Mutating a minibinder against a COQ10 START domain protein

The target is the Coenzyme Q-binding protein COQ10 START domain-containing protein from an Armatimonadota bacterium.

Target sequence: MPRIRASIDIHAPIEHVYAFCTNPLNMPRIFPRDVTVEVMKEPVQPLQAGAEIVLRFQRGPVSCIWESLVTACEPLFLFEDIQVRGPMKRWLSRHYFEKITEGTRVLHVIDYQFHFGALGRICGLMAVDPILRGIFNHAHRATKEVCEQDWRAQESGAGR

Starting binder: GLSKEEQKKINEEIVEAFRPVIKKALGGKDSPEVEEAVEELRKEIKENPEYRAFYLILPYLKDQ

Co-folded model of the target and the binder:
């Protein structure tokens, strides 16, 4: 089963980082700009296991609904969600959070599977897997940048 | 939403974006085997509308 695994160090307190990563309203801020992301169903905050998140991804004439279910939520330690409806056959995403000297370490692990036909598997493994890794590499860098910017703005008292 | 003509155009854009990947996987040359595989992909996309999600990632195929 294909797996994306990434670790990022965010220079902000773990409470801020956890709140950022578990708020679906931040999804549009971290995706590449040529794909529109809309939150169609906003769950009650703070997120708990059993919460549903519904997103719409759009590029040009094509849109895709992604419905997620939060399957585990351990505040400041773990956030886990699955796709219950969407373009993937399987999708399990886990975020682990760890306090470190200069902020927070986030480990993001994604286990995924594309829908199959023999050629769909070949095309998925040869091309789509590297592309997903690139998209999530972008998203992880954006998470760090935006999350740190929000924290610095809050820290400086700019939130009048 | 999408008209039948729009669906066909989108499906063809996806198929043609993946043609280089299929060609590489089959030895890097144009061949009857490449065309057969491309036709199989076209059929799979037509039969499985969820594959249209590949359209969201087409620009990334070019950037690799």

All structures and binding outcomes here are computed predictions, with no affinity measurements behind them.

What happens with asparagine in place of Ala25, in the binder's first helix? Predicted binding is essentially unchanged, so the starting design remains the current lead. Alanine rests against the target's Met126, and asparagine keeps that contact while also reaching Ile122. A polar amide may gain little from touching these nonpolar side chains.

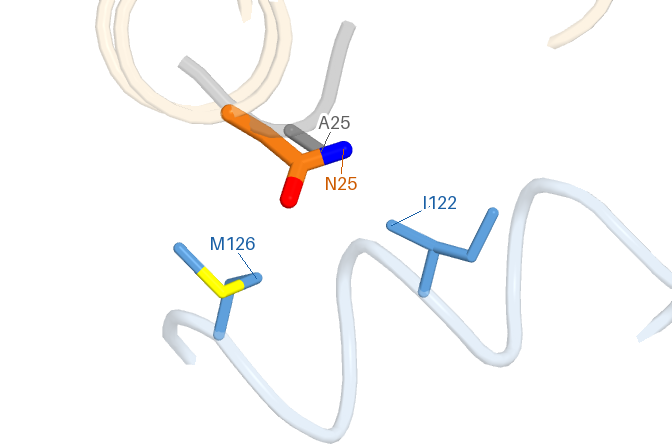
Asparagine in place of Ala25 beside target Ile122 and Met126, with the old side chain gray, the new one orange and target residues blue, as in all the close-ups. The close-ups each come from a single predicted structure, whose polar contacts are dashed; the text follows the consensus of the predictions, so the two can differ.

How does glutamate fare in place of Phe54, in the third helix? Predicted binding is much weaker. The phenylalanine ring lies against the target's Val128, whereas the mutant has no reliably modelled binding mode. Putting a charge on this hydrophobic surface probably costs both the ring's packing and the glutamate's hydration.

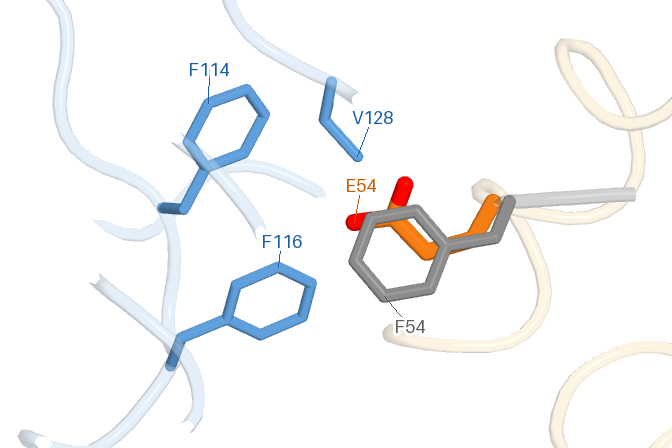
Glutamate in place of Phe54, with target Phe114, Phe116 and Val128.

What about aspartate in place of Phe18, in the first helix? Predicted affinity decreases sharply. Phe18 covers the target's Cys123, Ala127 and Val128, and with aspartate the binder cannot be placed with confidence. A short, charged side chain seems a poor substitute for a broad ring on this nonpolar patch.

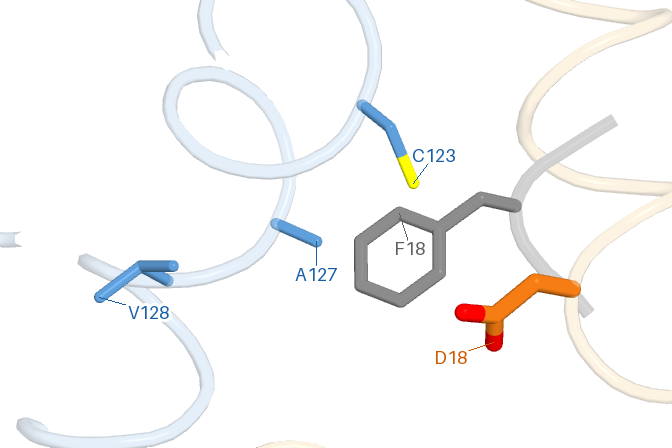
Aspartate in place of Phe18, with target Cys123, Ala127 and Val128.

What does valine do in place of Glu44, in the second helix? Predicted binding is greatly improved, and this mutant becomes the current lead. Glutamate lies against the target's Gly117, while valine meets Ala118 and Leu119, a loop surface that plausibly prefers a compact hydrophobic partner.

Other contacts rearrange too. The binder's Phe18 gains target Met126, Ile22 gains target Leu125, and Ala25 moves from Met126 to Leu125. The binder's Tyr51 leaves target His115, giving up a hydrogen bond to its backbone. The benefit may therefore extend beyond valine's own contacts.

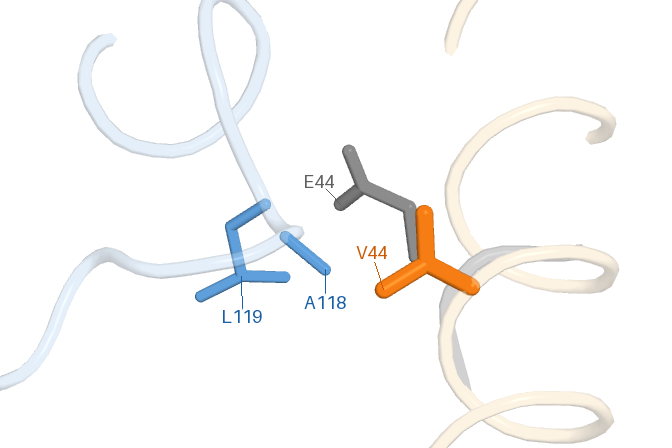
Valine in place of Glu44, with target Ala118 and Leu119 and the two designs superimposed.

With Val44 carried forward, what is the effect of arginine in place of Glu40, one helical turn away? It is predicted to weaken binding greatly. In the current lead, Glu40 leans on the target's Ile122, but the mutant yields no dependable complex. The target's Arg121 is nearby, so repulsion between positive charges is one possible cause.

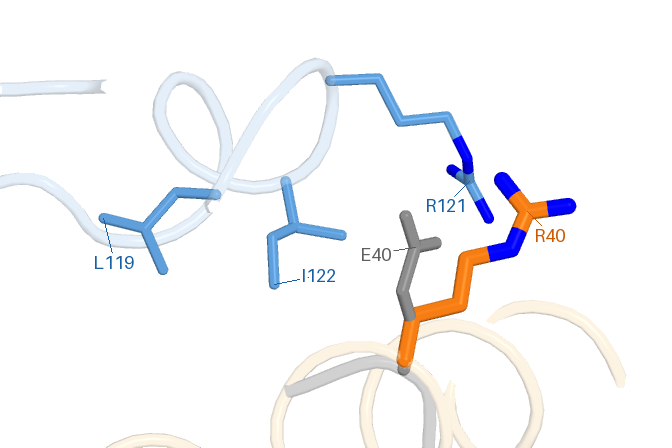
Arginine in place of Glu40, overlaid on the earlier design's pose with target Leu119, Arg121 and Ile122.

How does the third helix respond to tyrosine in place of Ile57? The mutant ranks far worse. Isoleucine sits against the target's Ile135 in the current lead, and with tyrosine the binder's position becomes uncertain. A long, rigid ring with a polar tip may not fit where a branched aliphatic side chain does.

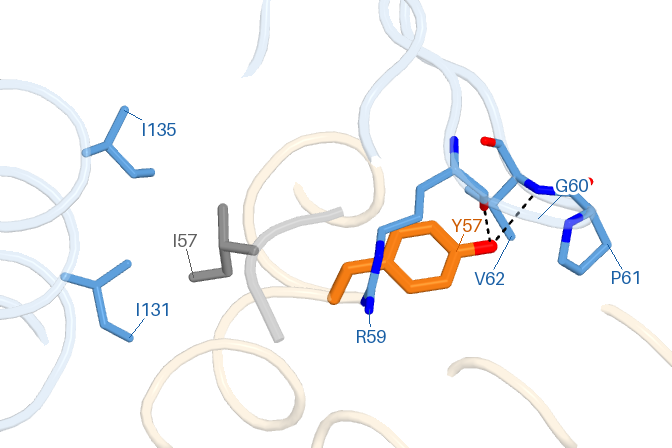
Tyrosine in place of Ile57, with nearby target residues including Val62, Ile131 and Ile135.

And next door, with tyrosine in place of Leu56? Predicted binding is heavily reduced. Leucine nestles among the target's strand residues Phe57, Gln58, Arg59 and Val62, and no convincing binding mode emerges for the mutant. With so many close neighbours, the site probably has little room for a larger side chain.

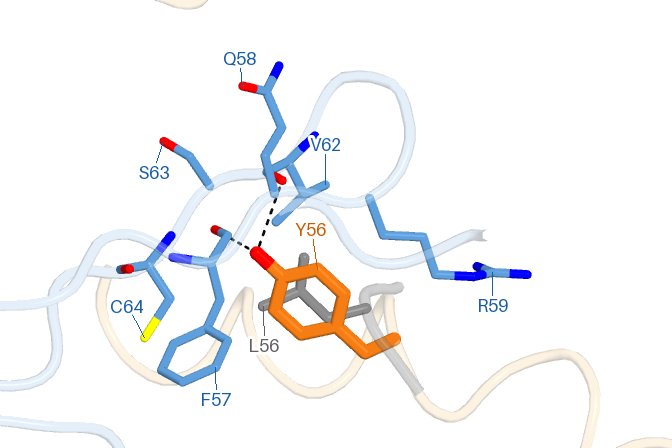
Tyrosine in place of Leu56, with target Phe57, Gln58, Arg59, Val62, Ser63 and Cys64.

Back in the first helix, what comes of valine in place of Phe18? Predicted affinity falls steeply. In the current lead the ring spans the target's Met126 and Ile131, while valine makes no lasting contact with the target. The binder's Tyr51 gains target Phe114 but loses its hydrogen bonds to the backbone of Phe116 and Ala118, and the binder's Phe54 loses target Leu119. Together with the aspartate mutant, this suggests that position 18 needs size as well as hydrophobicity.

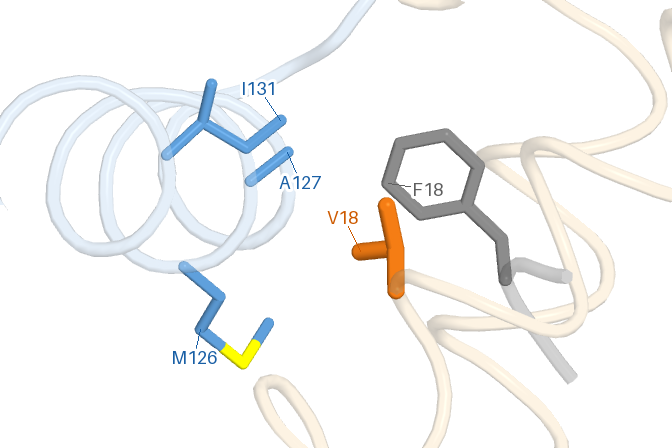
Valine in place of Phe18, with target Met126, Ala127 and Ile131.

What follows from phenylalanine in place of Asn48, in a binder loop? This mutant ranks much worse. Asparagine only grazes the target's Ala118, yet the mutant has no trustworthy docked structure. So faint a contact does not explain the result. Asparagine can adopt backbone angles that phenylalanine disfavors, so the binder's own turn may be affected.

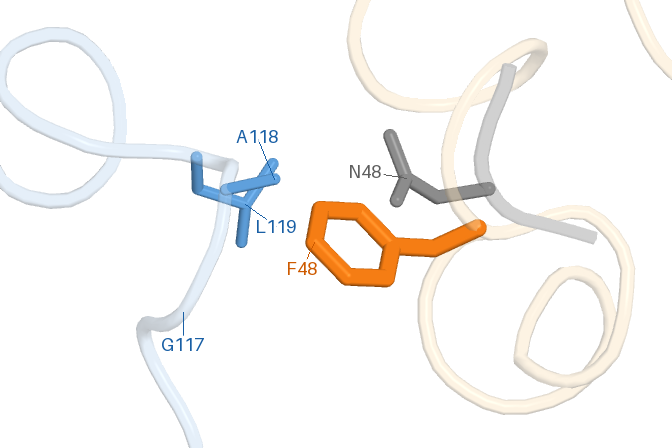
Phenylalanine in place of Asn48, overlaid on the earlier design's pose with target Gly117, Ala118 and Leu119.

Near the binder's N-terminus, what does isoleucine do in place of Leu2? Predicted binding stays about the same, and the current lead is kept. Leucine just brushes the target's Pro61, and isoleucine sits more firmly against it. This contact between loops appears too peripheral for the difference to matter.

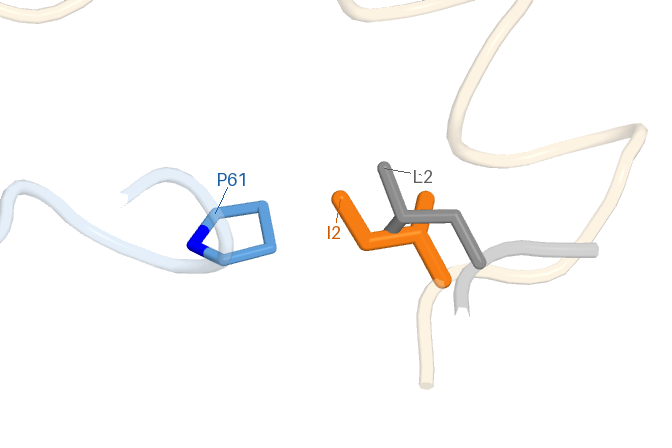
Isoleucine in place of Leu2, with target Pro61.

What happens with glutamate in place of Lys8, early in the first helix? The mutant ranks about level with the current lead. Neither side chain keeps in contact with the target, which probably explains why reversing the charge is tolerated. Elsewhere the binder's Tyr60 loses touch with target Gly134, at no evident cost.

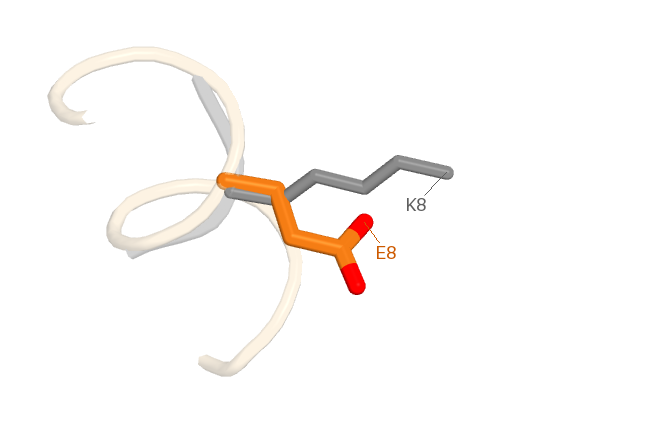
Glutamate in place of Lys8, with no target residue close enough to be drawn.

How does glutamate perform in place of Leu58, in the third helix? Predicted affinity decreases. Leucine makes only glancing contact with the target's Arg59, whereas glutamate lies against it and forms a salt bridge. The binder's Tyr60 also loses target Gly134, though that happened without penalty in the Lys8 mutant. The salt bridge may not repay the cost of stripping water from the charges, or leucine may help support the binder's fold.

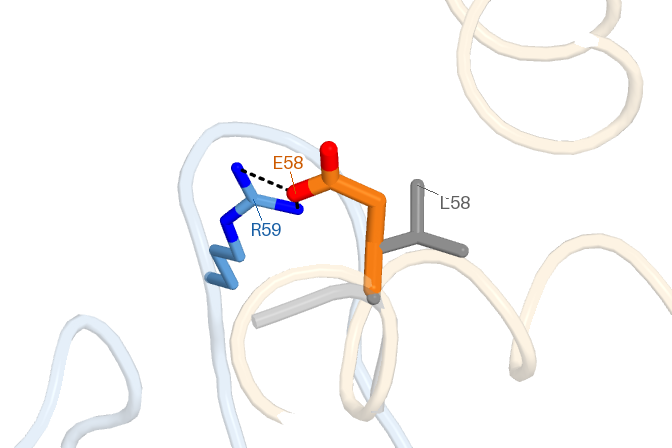
Glutamate in place of Leu58, with target Arg59.

What about methionine in place of Leu2? There is no real change in predicted binding, so leucine stays. Methionine settles against the target's Pro61, which leucine hardly reaches, and the binder's Tyr51 regains a hydrogen bond to the backbone of target His115. As with isoleucine, closer contact at this edge seems to add little.

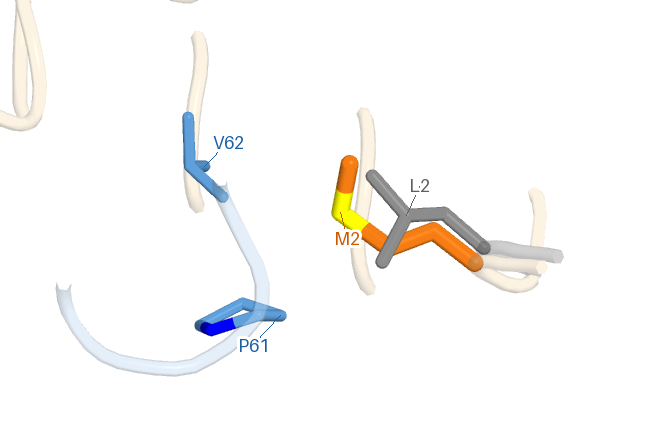
Methionine in place of Leu2, with target Pro61 and Val62.

Toward the end of the third helix, what is the effect of serine in place of Leu61? Predicted binding is far weaker. Leucine presses on the target's Ile131, but the small, polar serine holds no steady contact, and the binder shifts. Its Phe18 and Phe54 pick up target Val128 and its Ile57 picks up Ile131, while its Phe18 and Val21 lose target Met126 and its Ile22 loses Leu125. The hydrophobic contact at position 61 likely helps seat the whole binder.

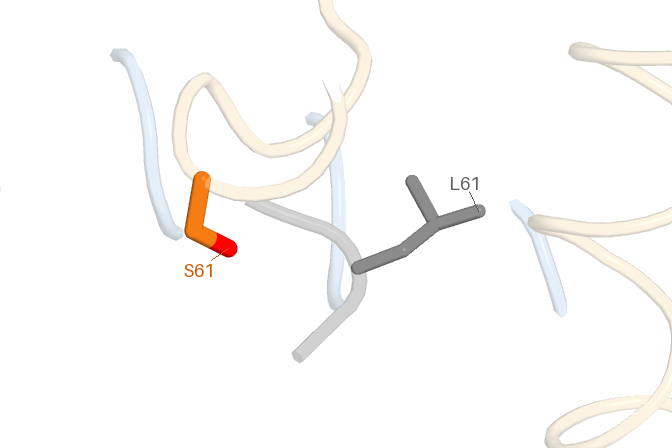
Serine in place of Leu61, with the two designs superimposed and no target residue close enough to be drawn.

And with tyrosine in place of Leu61? Predicted affinity drops markedly. Tyrosine still touches the target's Ile131, but the binder moves: its Ile22 and Leu26 come away from target Leu125, and its Glu40 from Ile122. The larger ring may keep its own contact only by pushing other parts of the interface apart.

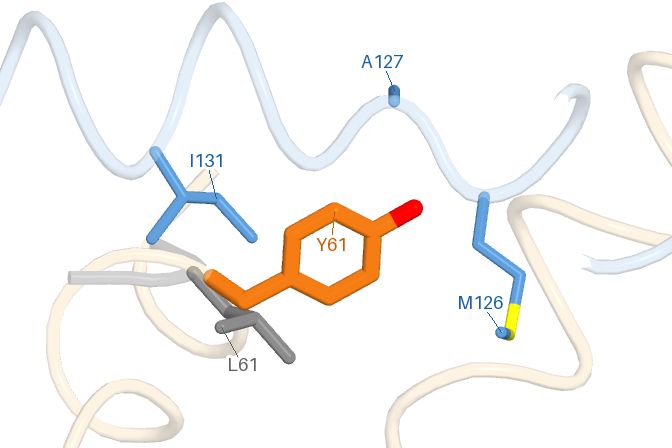
Tyrosine in place of Leu61, with target Met126, Ala127 and Ile131.

What comes of tryptophan in place of Leu58? The mutation is predicted to weaken binding substantially. Tryptophan lies against the target's Arg59 more fully than leucine does, and target Ile131 gains the binder's Ile57 while losing its Gln64. These changes do not readily explain so large a drop. Both tryptophan and glutamate engage Arg59 more closely yet rank worse, suggesting that leucine's shape and character matter more than that contact.

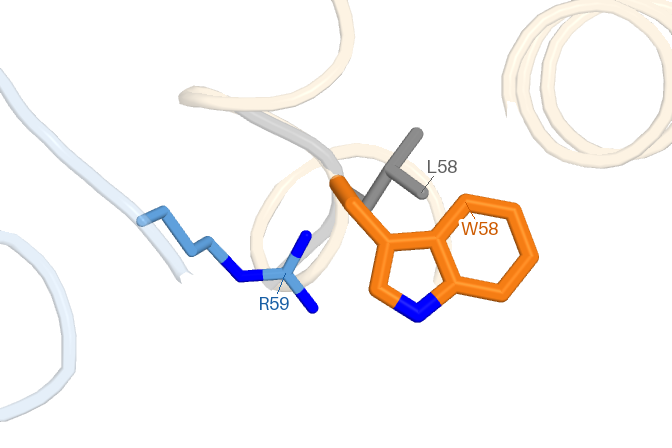
Tryptophan in place of Leu58, with target Arg59.

In the first helix, how does alanine fare in place of Ile10? Predicted binding is severely reduced. Isoleucine rests on the target's Pro61 and Val62, and the mutant cannot be positioned reliably. Alanine's lone methyl group is probably too short to cover this hydrophobic spot, and the binder's own packing may suffer as well.

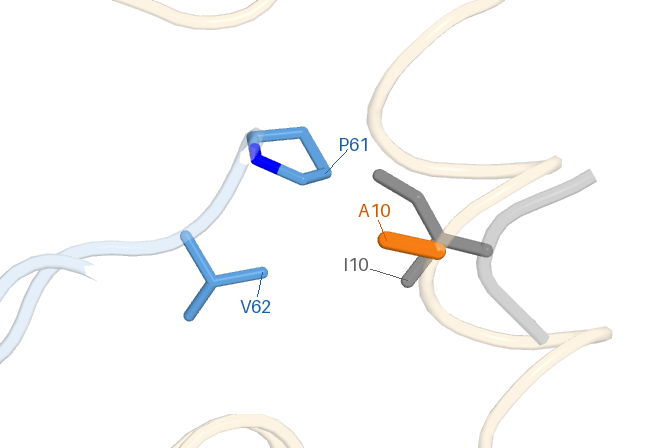
Alanine in place of Ile10, with target Pro61 and Val62.

What does isoleucine do in place of Leu61? Predicted affinity increases, and this mutant takes over as the current lead. Both side chains contact the target's Ile131, while target Arg59 trades the binder's Pro59 for its Leu58. Unlike serine or tyrosine, isoleucine keeps leucine's size and aliphatic character, and its different branching may fit Ile131 more snugly.

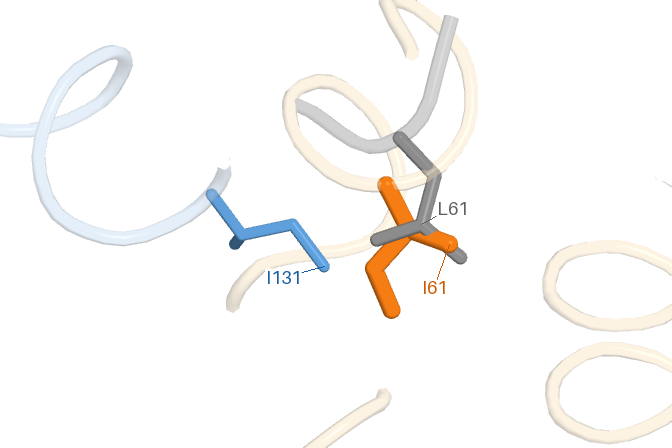
Isoleucine in place of Leu61, with target Ile131.

With Val44 and Ile61 in hand, what happens with tryptophan in place of Tyr60? Predicted binding is about unchanged, so tyrosine is retained. Both rings lie against the target's Gly134, Ile135 and His138, and tryptophan exchanges tyrosine's contact with target Arg33 for one with Pro32. The site appears to accommodate either aromatic side chain.

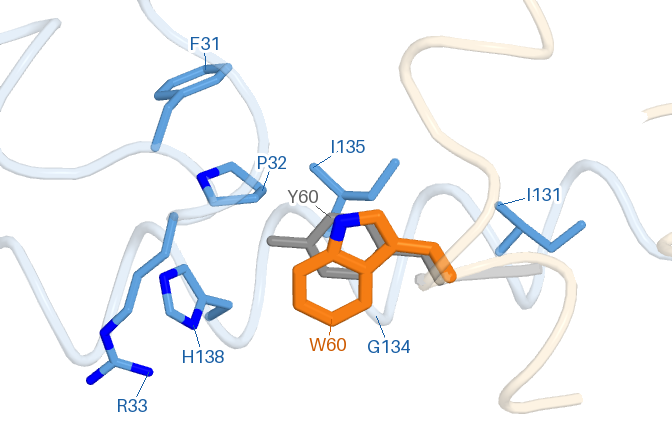
Tryptophan in place of Tyr60, with target residues including Pro32, Arg33, Gly134, Ile135 and His138.

The best design overall has valine in place of Glu44 and isoleucine in place of Leu61. It ranks far better than the starting binder, and its interface is predicted with confidence.

Final binder: GLSKEEQKKINEEIVEAFRPVIKKALGGKDSPEVEEAVEELRKVIKENPEYRAFYLILPYIKDQ

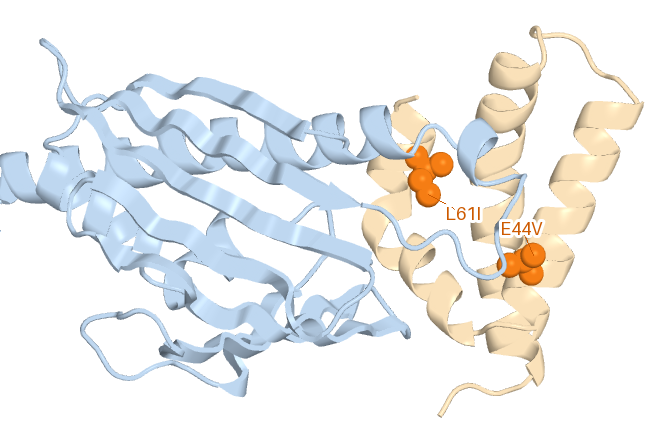
The whole final complex, with the target pale blue, the binder pale orange and the side chains that differ from the start as orange spheres.

For this target, the predictions favor a closely fitted, mostly hydrophobic surface. Large rings suit binder positions 18 and 54: Phe18 ends up on target Met126 and Ile131, and Phe54 on target Phe114, Leu119 and Met126. A compact nonpolar residue suits position 44, against target Ala118 and Leu119. Medium aliphatic side chains are favored at position 10 against target Pro61 and Val62, at 56 against the target's strands, at 57 against target Ile135 and at 61 against target Ile131, where isoleucine ranks best of those tried.

Around these, the predictions favor keeping the binder's Glu40, Asn48 and Leu58, with either tyrosine or tryptophan at 60. Binder positions 2, 8 and 25 tolerate the mutations tried. In the final model, the binder's Tyr51 hydrogen-bonds to the backbone of target Phe116 and Ala118, and its Asp63 forms a salt bridge with target Arg33, though neither binder residue is tested by mutation.

The predictions argue against negative charge at binder positions 18, 54 and 58, arginine at 40, smaller side chains at 10, 18 and 61, and bulky rings at 48, 56, 57, 58 and 61. An added contact, even a salt bridge, is not enough on its own to strengthen predicted binding.